# An antibody against an AMP-binding enzyme domain, one mutation step at a time

The target is the AMP-binding enzyme C-terminal domain-containing protein from Mesangiospermae.

Target sequence: MGSLSAPTNSLGFGQVSSVEIERICNGVDKNVVETAAIGVPSPGGGPEQLVIAVVLKDLGNTKADLNQLKISFNSAVQKKLNPLFRVSQVLPLSSLPRTATNKVMRRVLRQQFDQNSRL

Starting antibody, heavy and light variable domains, each numbered sequentially from its own first residue: VH: QVQLVQSGAEVKKPGASVKLSCKASGFTFTDYFMSWVRQAPGQGLEWMGEIDPEKGKTNYAQKFQGRVTITADTSTSTAYMELSSLRSEDTAVYYCARTRVTGELPDNYGYLTYMDSWGQGTLVTVSS VL: DIQMTQSPSSLSASVGDKVTITCHASQGILDFLAWYQQKPGKAPKPLIYAASNLQSGVPSRFSGGGSGADYTLTISSLQPEDFATYYCQQYASKTRTFGQGTKVEIK

Predicted structure:
Amino acid sequence: MGSLSAPTNSLGFGQVSSVEIERICNGVDKNVVETAAIGVPSPGGGPEQLVIAVVLKDLGNTKADLNQLKISFNSAVQKKLNPLFRVSQVLPLSSLPRTATNKVMRRVLRQQFDQNSRL
Amino acid sequence: QVQLVQSGAEVKKPGASVKLSCKASGFTFTDYFMSWVRQAPGQGLEWMGEIDPEKGKTNYAQKFQGRVTITADTSTSTAYMELSSLRSEDTAVYYCARTRVTGELPDNYGYLTYMDSWGQGTLVTVSS
Amino acid sequence: DIQMTQSPSSLSASVGDKVTITCHASQGILDFLAWYQQKPGKAPKPLIYAASNLQSGVPSRFSGGGSGADYTLTISSLQPEDFATYYCQQYASKTRTFGQGTKVEIK
């Protein structure tokens, strides 16, 4: 399993960019506005996990709704990229962090999510 | 019609334990977490912990680790909180709250949760 | 734990005033922030989740804002029923922590 937090094309059994994963995830469901794909270290020191940060039109999701979205992201990524890929987590956000030039700040998102998960 | 009805007020001596109940109705009990929050007289809110009633998994604030036990009975849609080794500082109103899950931390280490409905509170007084 | 600091601790205001309460987190919390209203002798009432999303039934005079580590709750035109204590709460980590509360009183 590879890291997605630095834009590399290596993820275990193949090379995949965060942008390619995001294009696939953006088309999964009508409630999805946009996504960011990040690799997050496991708190116990295991392999990095693929996390899909997602902005949704409706934010009042239940536990079951989020699990279904994770299943849908997994299905799409596995069908269109690599059947051994696993979306480990879905992270709904109100917005994606962006630079003044409107680029998604995947590194900031990864660092804050990783730092928060350790507390 | 979400409703969380808590057990009645308790008076305890230092060193005792208390077990409070929170009966849920008007929603599918296993679709939500249940949280416990306390408030000492004249003080702010203090999160104690939460439970996933479906899986029985709990997460506690470090301050209460070792003294608090949160459980749930899905057959009666009731959550419980037990606090042991009571001290006068544990005098507070104890609330249960229905809790939405909005995400997971890596490796199922924990969850991102907030409370969207609260019980009426139960006063626990600890005095000698 | 992520520490949450509210400002001010209390304020006095008149009906019709605009009120702003701030909440500072000890680190960025990715908009995982809720606001609650509590009146004396009552359970807290949810107002806002995800920093800016109003809970069902909450009047539109309430709004939430901010990002990163700094967040606000604004009441655009204070009403008599809005005199209460307000709490922020982060849910960005393994645990939940509340701010210490902001009491809004009648001037």

The structures and the effects on binding described here are all presumably reasonable guesses from a structure prediction model, and none of them is a measurement.

## Step 1: light Leu30 and light Asn53

With leucine 30 to phenylalanine and asparagine 53 to tyrosine installed in the light chain, the binder is predicted to prove a far inferior binder. The reference remains the starting antibody.

Light Leu30 sits in CDR-L1, where it packs against Leu109, Gln112 and Phe113 of the target. Light Asn53, in CDR-L2, makes only slight contact with target Leu59. For the double mutant the model finds no reliable placement on the target, so there are no new contacts to compare. Both new side chains are larger and aromatic, and the added bulk may not fit, but the pair leaves open which mutation matters.

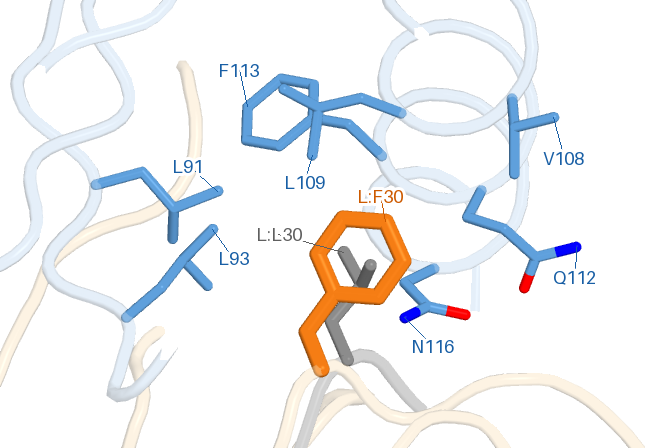
Light leucine 30 to phenylalanine near target Leu109, Gln112 and Phe113, with the old side chain in gray, the new one in orange and the target's residues in blue. Each close-up shows one of several predicted models, with close polar atoms joined by dashes; the description keeps to bonds found in a majority of the models.

## Step 2: heavy Val101 and heavy Glu104

Introduced together into the reference, valine 101 to alanine and glutamate 104 to phenylalanine, both in the heavy chain, produce a predicted loss in binding to the target. Neither is kept.

Both positions lie in CDR-H3. Valine 101 packs on target Lys63, and so does the smaller alanine. Glutamate 104 forms a salt bridge with target Lys70; phenylalanine gives that up, packs on target Leu66, Asn67, Lys70 and Gln89, and pairs backbone to backbone with target Val90. Elsewhere, heavy Arg100 gains contact with target Gly60 and heavy Tyr111 with target Lys63, while heavy Leu105 loses target Phe113 and heavy Tyr109 loses target Pro43. Perhaps the bulky phenylalanine gains its contacts at its neighbors' expense.

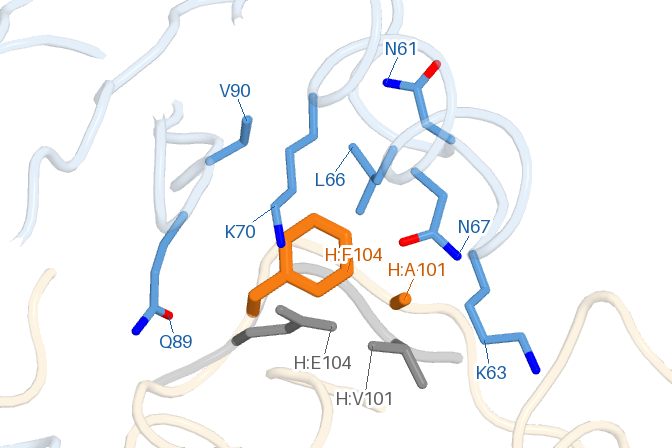
Heavy valine 101 to alanine and glutamate 104 to phenylalanine, with target Lys63, Leu66, Lys70, Gln89 and Val90.

## Step 3: heavy Tyr109

Heavy tyrosine 109 to glutamine vs. the reference: predicted stronger. The mutation is carried forward, and the antibody with glutamine 109 becomes the new reference.

This residue is in CDR-H3, and it packs on target Pro43 both before and after the change. The mutation trades a large aromatic ring for a smaller, polar, uncharged side chain. Two contacts fade elsewhere: heavy Val101 now only grazes target Lys63, and heavy Glu104 loses its salt bridge with target Lys70, packing on target Gln89 instead. The listed contacts therefore do not explain the gain. They do suggest that the salt bridge to Lys70 is dispensable.

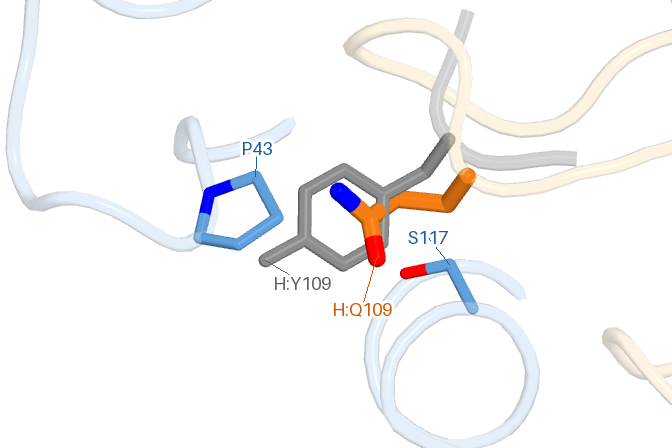
Heavy tyrosine 109 to glutamine beside target Pro43 and Ser117.

## Step 4: light Lys94

Comment attached to light lysine 94 to threonine: by prediction, it seems to hurt binding badly. The reference keeps its lysine.

Light Lys94 belongs to CDR-L3. It packs on target Leu119, the last residue of the target chain shown, and its backbone hydrogen-bonds to the backbone of that same residue. With threonine, the model no longer settles on a way for the antibody to dock. Threonine is shorter and uncharged, so it offers less side chain to lay against the end of the target, which may be the reason. This mutation is made alone, so the predicted loss belongs to it.

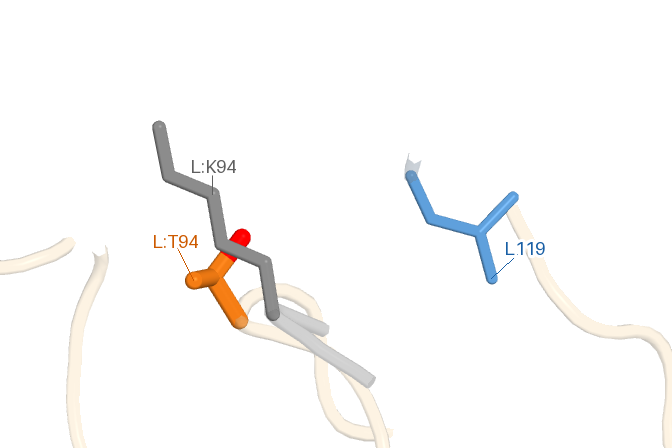
Light lysine 94 to threonine beside target Leu119.

## Step 5: heavy Asp107 and light Gly28

Swapping in heavy aspartate 107 to asparagine and light glycine 28 to phenylalanine is predicted to leave the antibody a much weaker binder of the target. Both are dropped.

Heavy Asp107, in CDR-H3, packs on target Ser42 and Pro43 and hydrogen-bonds to target Gln49. Light Gly28, in CDR-L1, uses its backbone to hydrogen-bond with target Gln112 and Asn116. The modelled complex of the double mutant is too uncertain to show what replaces these contacts. One plausible problem is phenylalanine's large side chain at a position that had none, though the loss of aspartate's charge could also contribute, and the pair cannot separate them.

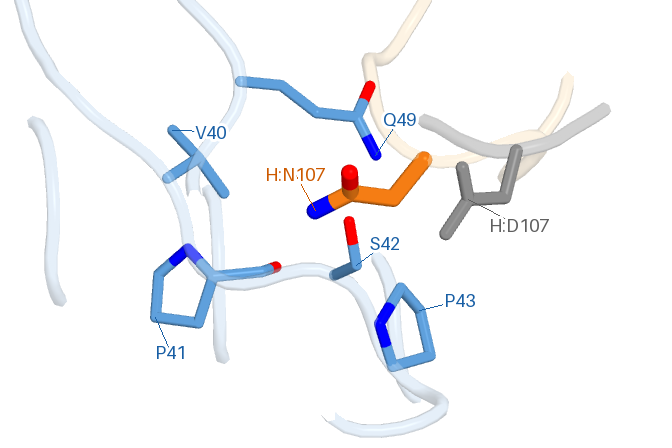
Heavy aspartate 107 to asparagine, laid onto the reference pose, near target Ser42, Pro43 and Gln49.

## Step 6: heavy Gln109 and light Tyr49

With heavy glutamine 109 to glutamate and light tyrosine 49 to phenylalanine, predicted binding weakens greatly. The reference retains glutamine 109 and tyrosine 49.

Heavy Gln109 packs on target Pro43 from CDR-H3; light Tyr49, a framework residue, packs on target Leu59. Each mutation is small on paper: one adds a negative charge at nearly the same size, and the other removes a hydroxyl from an aromatic ring. Even so, the model loses any dependable arrangement of the two proteins. The earlier contacts do not explain so large a drop, and neither mutation can be blamed by itself.

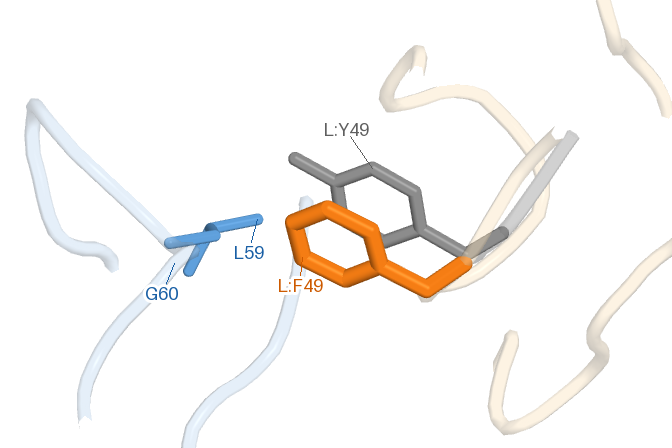
Light tyrosine 49 to phenylalanine near target Leu59 and Gly60.

## Step 7: heavy Pro106

With proline 106 to arginine installed in the heavy chain, the antibody is predicted to prove a far inferior binder. Proline 106 stays in the reference.

This CDR-H3 proline packs on target Phe113 and Ser117, next to the contacts made by heavy Leu105. Once arginine takes its place, no trustworthy docked structure emerges. Arginine is long and positively charged, whereas proline is compact and nonpolar; the likely difficulty is fitting that charge and length against Phe113. Because nothing else changes, the predicted loss can be assigned to this mutation.

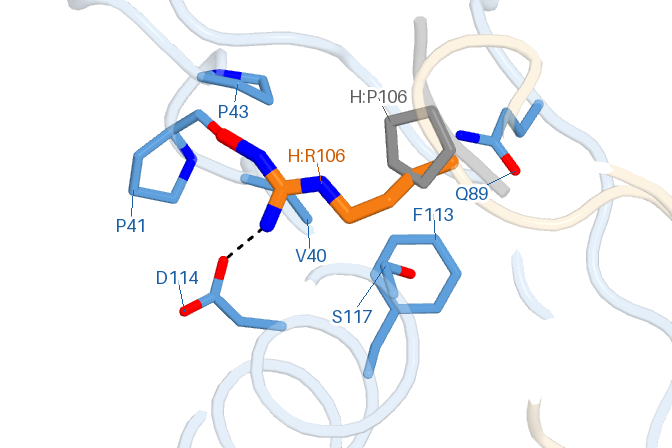
Heavy proline 106 to arginine near target Pro43, Gln89, Phe113 and Ser117.

## Step 8: heavy Thr102 and light Leu30

Introduced into the reference, heavy threonine 102 to valine and light leucine 30 to histidine produce a large predicted loss in binding to the target. Neither enters the reference.

Heavy Thr102, in CDR-H3, only brushes target Leu66 and Pro92. Light Leu30 has more to lose, since it packs on target Leu109, Gln112 and Phe113. The model cannot say with any assurance where the double mutant sits. Histidine is more polar than leucine and so probably suits the nonpolar part of this surface less well, but the valine is not tested apart from it.

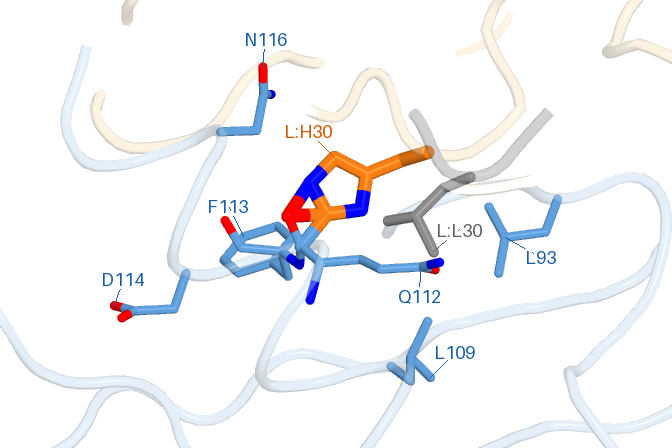
Light leucine 30 to histidine near target Leu109, Gln112 and Phe113.

## Step 9: heavy Gly103 and light Ser93

Heavy glycine 103 to leucine with light serine 93 to histidine vs. the reference: predicted much weaker. The reference is unchanged.

Heavy Gly103 lies in CDR-H3, just touching target Leu66 and Val90. Light Ser93 lies in CDR-L3 and packs on target Leu119. After the double mutation the predicted complex is too unsure for its contacts to be read. Both replacements are much larger than the residues they displace, so crowding is a reasonable suspicion, at one position or at both.

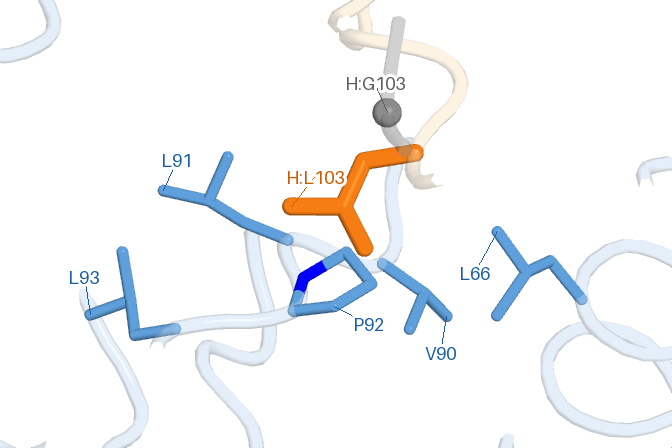
Heavy glycine 103 to leucine, laid onto the reference pose, near target Leu66, Val90 and Pro92.

## Step 10: heavy Asp107 and light Leu30

Comment attached to heavy aspartate 107 to glutamate and light leucine 30 to phenylalanine: by prediction, the pair seems to hurt binding severely. Aspartate 107 and leucine 30 both stay.

Heavy Asp107 again starts from its packing on target Ser42 and Pro43 and its hydrogen bond to target Gln49, and light Leu30 from its packing on target Leu109, Gln112 and Phe113. The model offers no firm docking for the new pair. Glutamate keeps the negative charge of aspartate but is longer, so keeping the charge is not enough to rescue this combination. Phenylalanine at light 30 now appears in two failed pairs, which raises suspicion without isolating it.

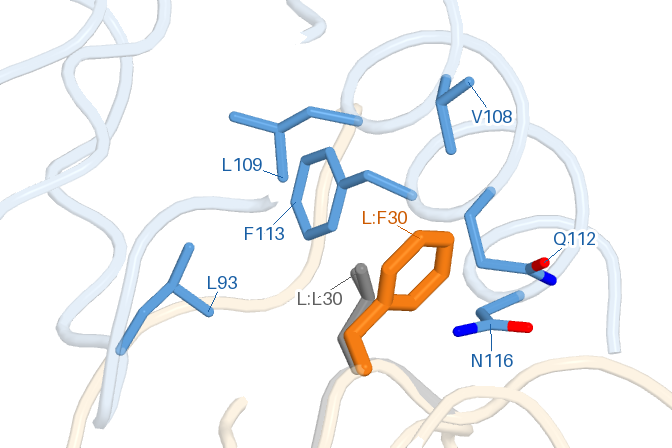
Light leucine 30 to phenylalanine, laid onto the reference pose, near target Leu109, Gln112 and Phe113.

## Step 11: light Ser93

Swapping in light serine 93 to asparagine is predicted to leave the antibody a much weaker binder of the target. Serine is retained.

Here the CDR-L3 position is tested alone. Serine 93 packs on target Leu119, near the contacts of light Lys94. With asparagine, the model fails to commit to a binding arrangement. Asparagine is polar, as serine is, but larger, so size is the likelier problem. The still larger histidine of step 9 fits that reading.

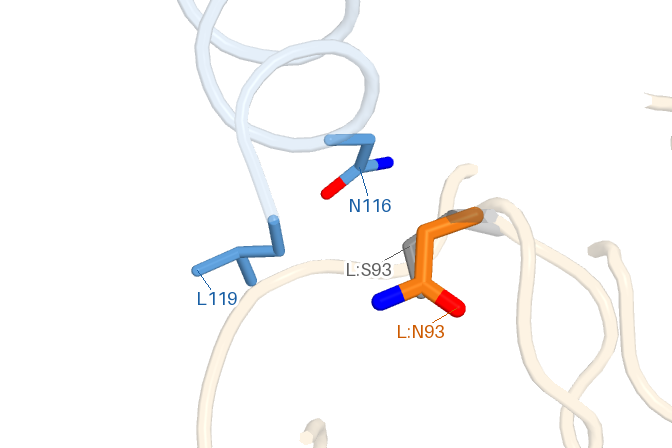
Light serine 93 to asparagine near target Asn116 and Leu119.

## Step 12: heavy Glu54

With heavy glutamate 54 to tyrosine, predicted binding weakens greatly. The mutation is not adopted.

Heavy Glu54 sits in CDR-H2 and forms a salt bridge with target Lys63, as does its neighbor heavy Asp52. Tyrosine has no negative charge to offer the lysine, which probably accounts for at least part of the loss. The modelled antibody no longer has a well-defined seat on the target, so it is unclear whether tyrosine finds any contact of its own. As a single mutation, it gives direct support for an acid at this position.

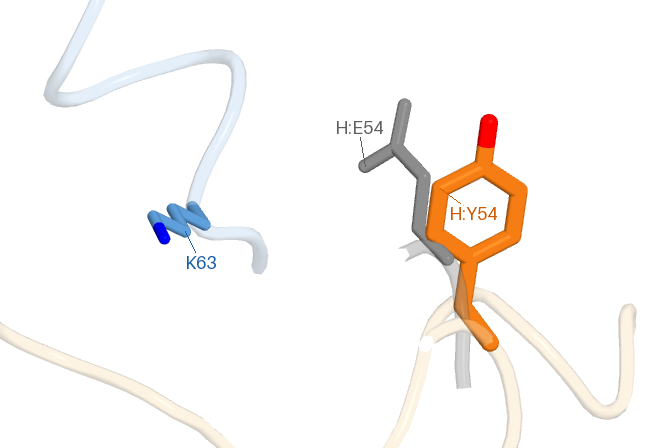
Heavy glutamate 54 to tyrosine beside target Lys63.

## Step 13: heavy Leu105 and light Lys94

With heavy leucine 105 to proline and light lysine 94 to valine installed, the antibody is predicted to prove a far inferior binder. The reference keeps leucine and lysine.

Heavy Leu105, in CDR-H3, packs on target Phe113 and Ser117. Light Lys94 packs on target Leu119 and pairs with it backbone to backbone. No dependable complex is predicted for the double mutant. Valine, like the threonine of step 4, is shorter than lysine and uncharged, so it may fail for the same reason, but the proline could be just as responsible.

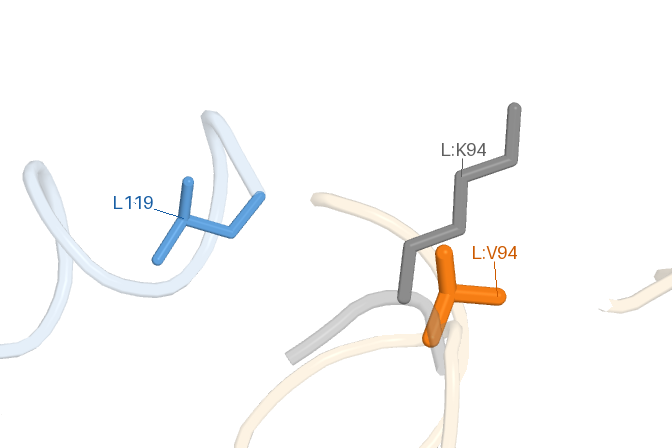
Light lysine 94 to valine, laid onto the reference pose, beside target Leu119.

## Step 14: light Gly28

Introduced into the reference, light glycine 28 to lysine produces a large predicted loss in binding to the target. Glycine remains.

In CDR-L1, the backbone of Gly28 hydrogen-bonds to target Gln112 and Asn116. Lysine still has a backbone, but it brings a long, charged side chain to a place that had none, and the model then loses track of how the antibody docks. Phenylalanine, in the pair of step 5, is also bulky but uncharged, so size is the explanation that covers both.

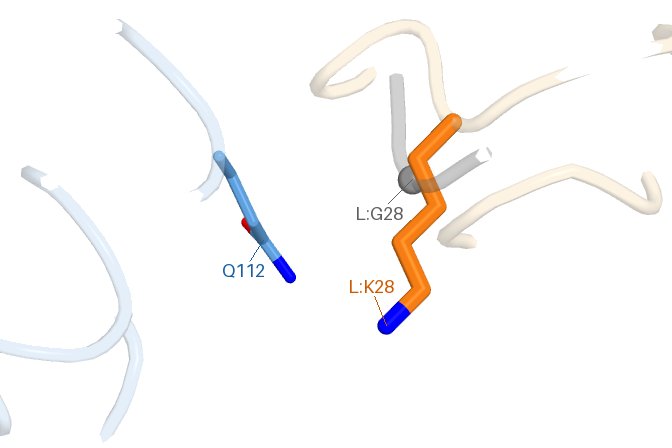
Light glycine 28 to lysine near target Gln112.

## Step 15: heavy Asp52 and heavy Glu104

Aspartate 52 to arginine and glutamate 104 to histidine, both in the heavy chain, vs. the reference: predicted much weaker. Both are set aside.

Heavy Asp52, in CDR-H2, makes a salt bridge with target Lys63. Heavy Glu104, in CDR-H3, packs on target Gln89. No clear picture of the mutant complex results. Arginine places a positive charge where a negative one faced a lysine, so repulsion is a likely cause, though histidine's share remains unknown.

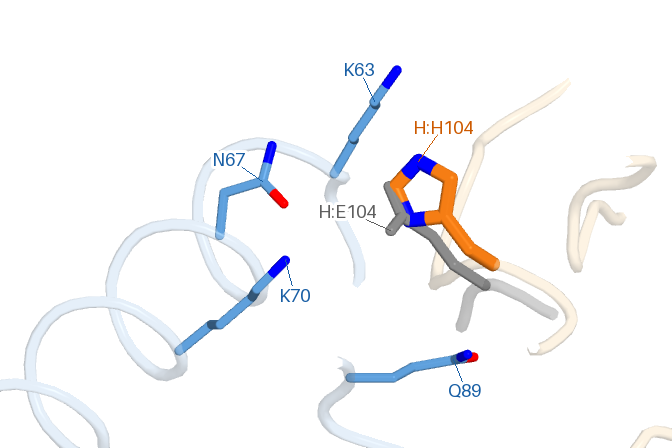
Heavy glutamate 104 to histidine near target Lys63, Lys70 and Gln89.

## Step 16: heavy Val101

Comment attached to heavy valine 101 to histidine: by prediction, it seems to hurt binding. Valine stays.

Valine 101, in CDR-H3, makes light contact with target Lys63 and Leu66 in the reference. Histidine packs more fully on Lys63, and the backbone of heavy Leu105 gains a hydrogen bond to target Gln89. Against that, the backbone of light Gly28 loses its hydrogen bond to target Gln112. The contacts gained and lost do not clearly account for the result.

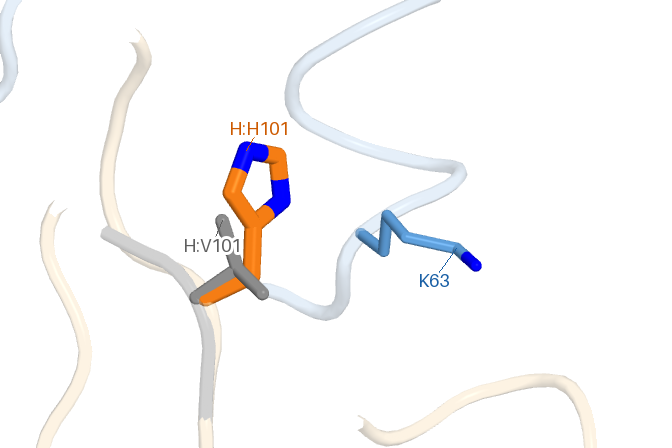
Heavy valine 101 to histidine beside target Lys63.

## Step 17: heavy Leu105 and light Ala92

Swapping in heavy leucine 105 to phenylalanine and light alanine 92 to serine is predicted to leave the antibody a stronger binder of the target. Both are carried forward into a new reference.

Heavy Leu105, in CDR-H3, packs on target Phe113 and Ser117; phenylalanine keeps both and adds target Asn116. Light Ala92, in CDR-L3, only skims Asn116, whereas serine hydrogen-bonds to it. Heavy Pro106 also gains packing on target Gln49 and Gln89. In exchange, heavy Asp107 loses its hydrogen bond to Gln49, and light Gly28 loses the one to Gln112. The larger aromatic ring and the new polar contact may both help, but the pair does not show how much each contributes.

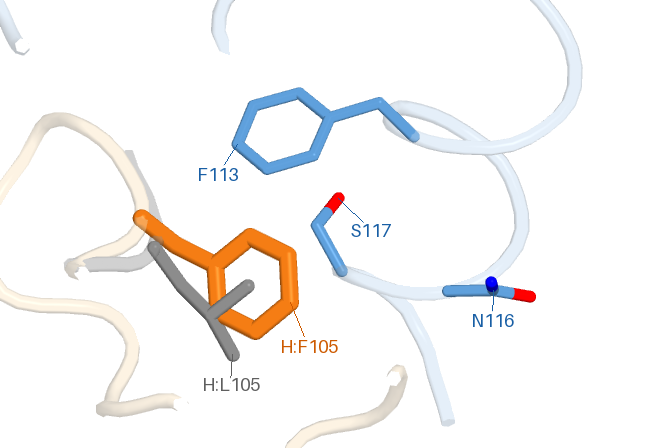
Heavy leucine 105 to phenylalanine near target Phe113, Asn116 and Ser117.

## The best design and what this target wants

The best design is the antibody from step 17, with heavy glutamine 109, heavy phenylalanine 105 and light serine 92. It is predicted to bind far better than the starting antibody, and its modelled interface is moderately confident.

Best design, heavy and light variable domains: VH: QVQLVQSGAEVKKPGASVKLSCKASGFTFTDYFMSWVRQAPGQGLEWMGEIDPEKGKTNYAQKFQGRVTITADTSTSTAYMELSSLRSEDTAVYYCARTRVTGEFPDNQGYLTYMDSWGQGTLVTVSS VL: DIQMTQSPSSLSASVGDKVTITCHASQGILDFLAWYQQKPGKAPKPLIYAASNLQSGVPSRFSGGGSGADYTLTISSLQPEDFATYYCQQYSSKTRTFGQGTKVEIK

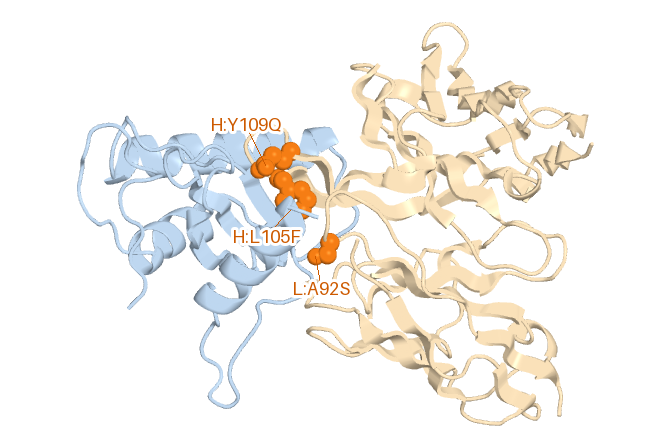
The whole complex, with the target in pale blue, the antibody in pale orange and the side chains that differ from the start as orange spheres.

The predictions favor negative charge facing target Lys63. Heavy Glu54 has the clearest support, because replacing it alone is costly; heavy Asp52 is tested only alongside another mutation. The salt bridge from heavy Glu104 to target Lys70 looks expendable, although neither replacement at 104, each tried in a pair, is favored.

Around target Phe113, the predictions favor nonpolar side chains: proline at heavy 106, leucine at light 30 and, in the best design, phenylalanine at heavy 105. Arginine at 106 is disfavored on its own. The evidence against phenylalanine and histidine at light 30 comes only from pairs, as does the evidence for phenylalanine at 105.

In the light chain, small residues are favored near target Asn116 and Leu119: glycine at 28 and serine at 93, with serine at 92 part of a favorable pair. Bulk at 28 or 93 is best avoided. Lysine at 94 is preferred to the shorter threonine, and probably to valine.

At heavy 109, beside target Pro43, glutamine is favored over tyrosine for reasons the contacts do not reveal, and glutamate is doubtful. Valine at heavy 101 is preferred to histidine. Heavy Asp107 is best left alone, since both replacements appear in failed pairs, even though its hydrogen bond to target Gln49 is absent from the best design.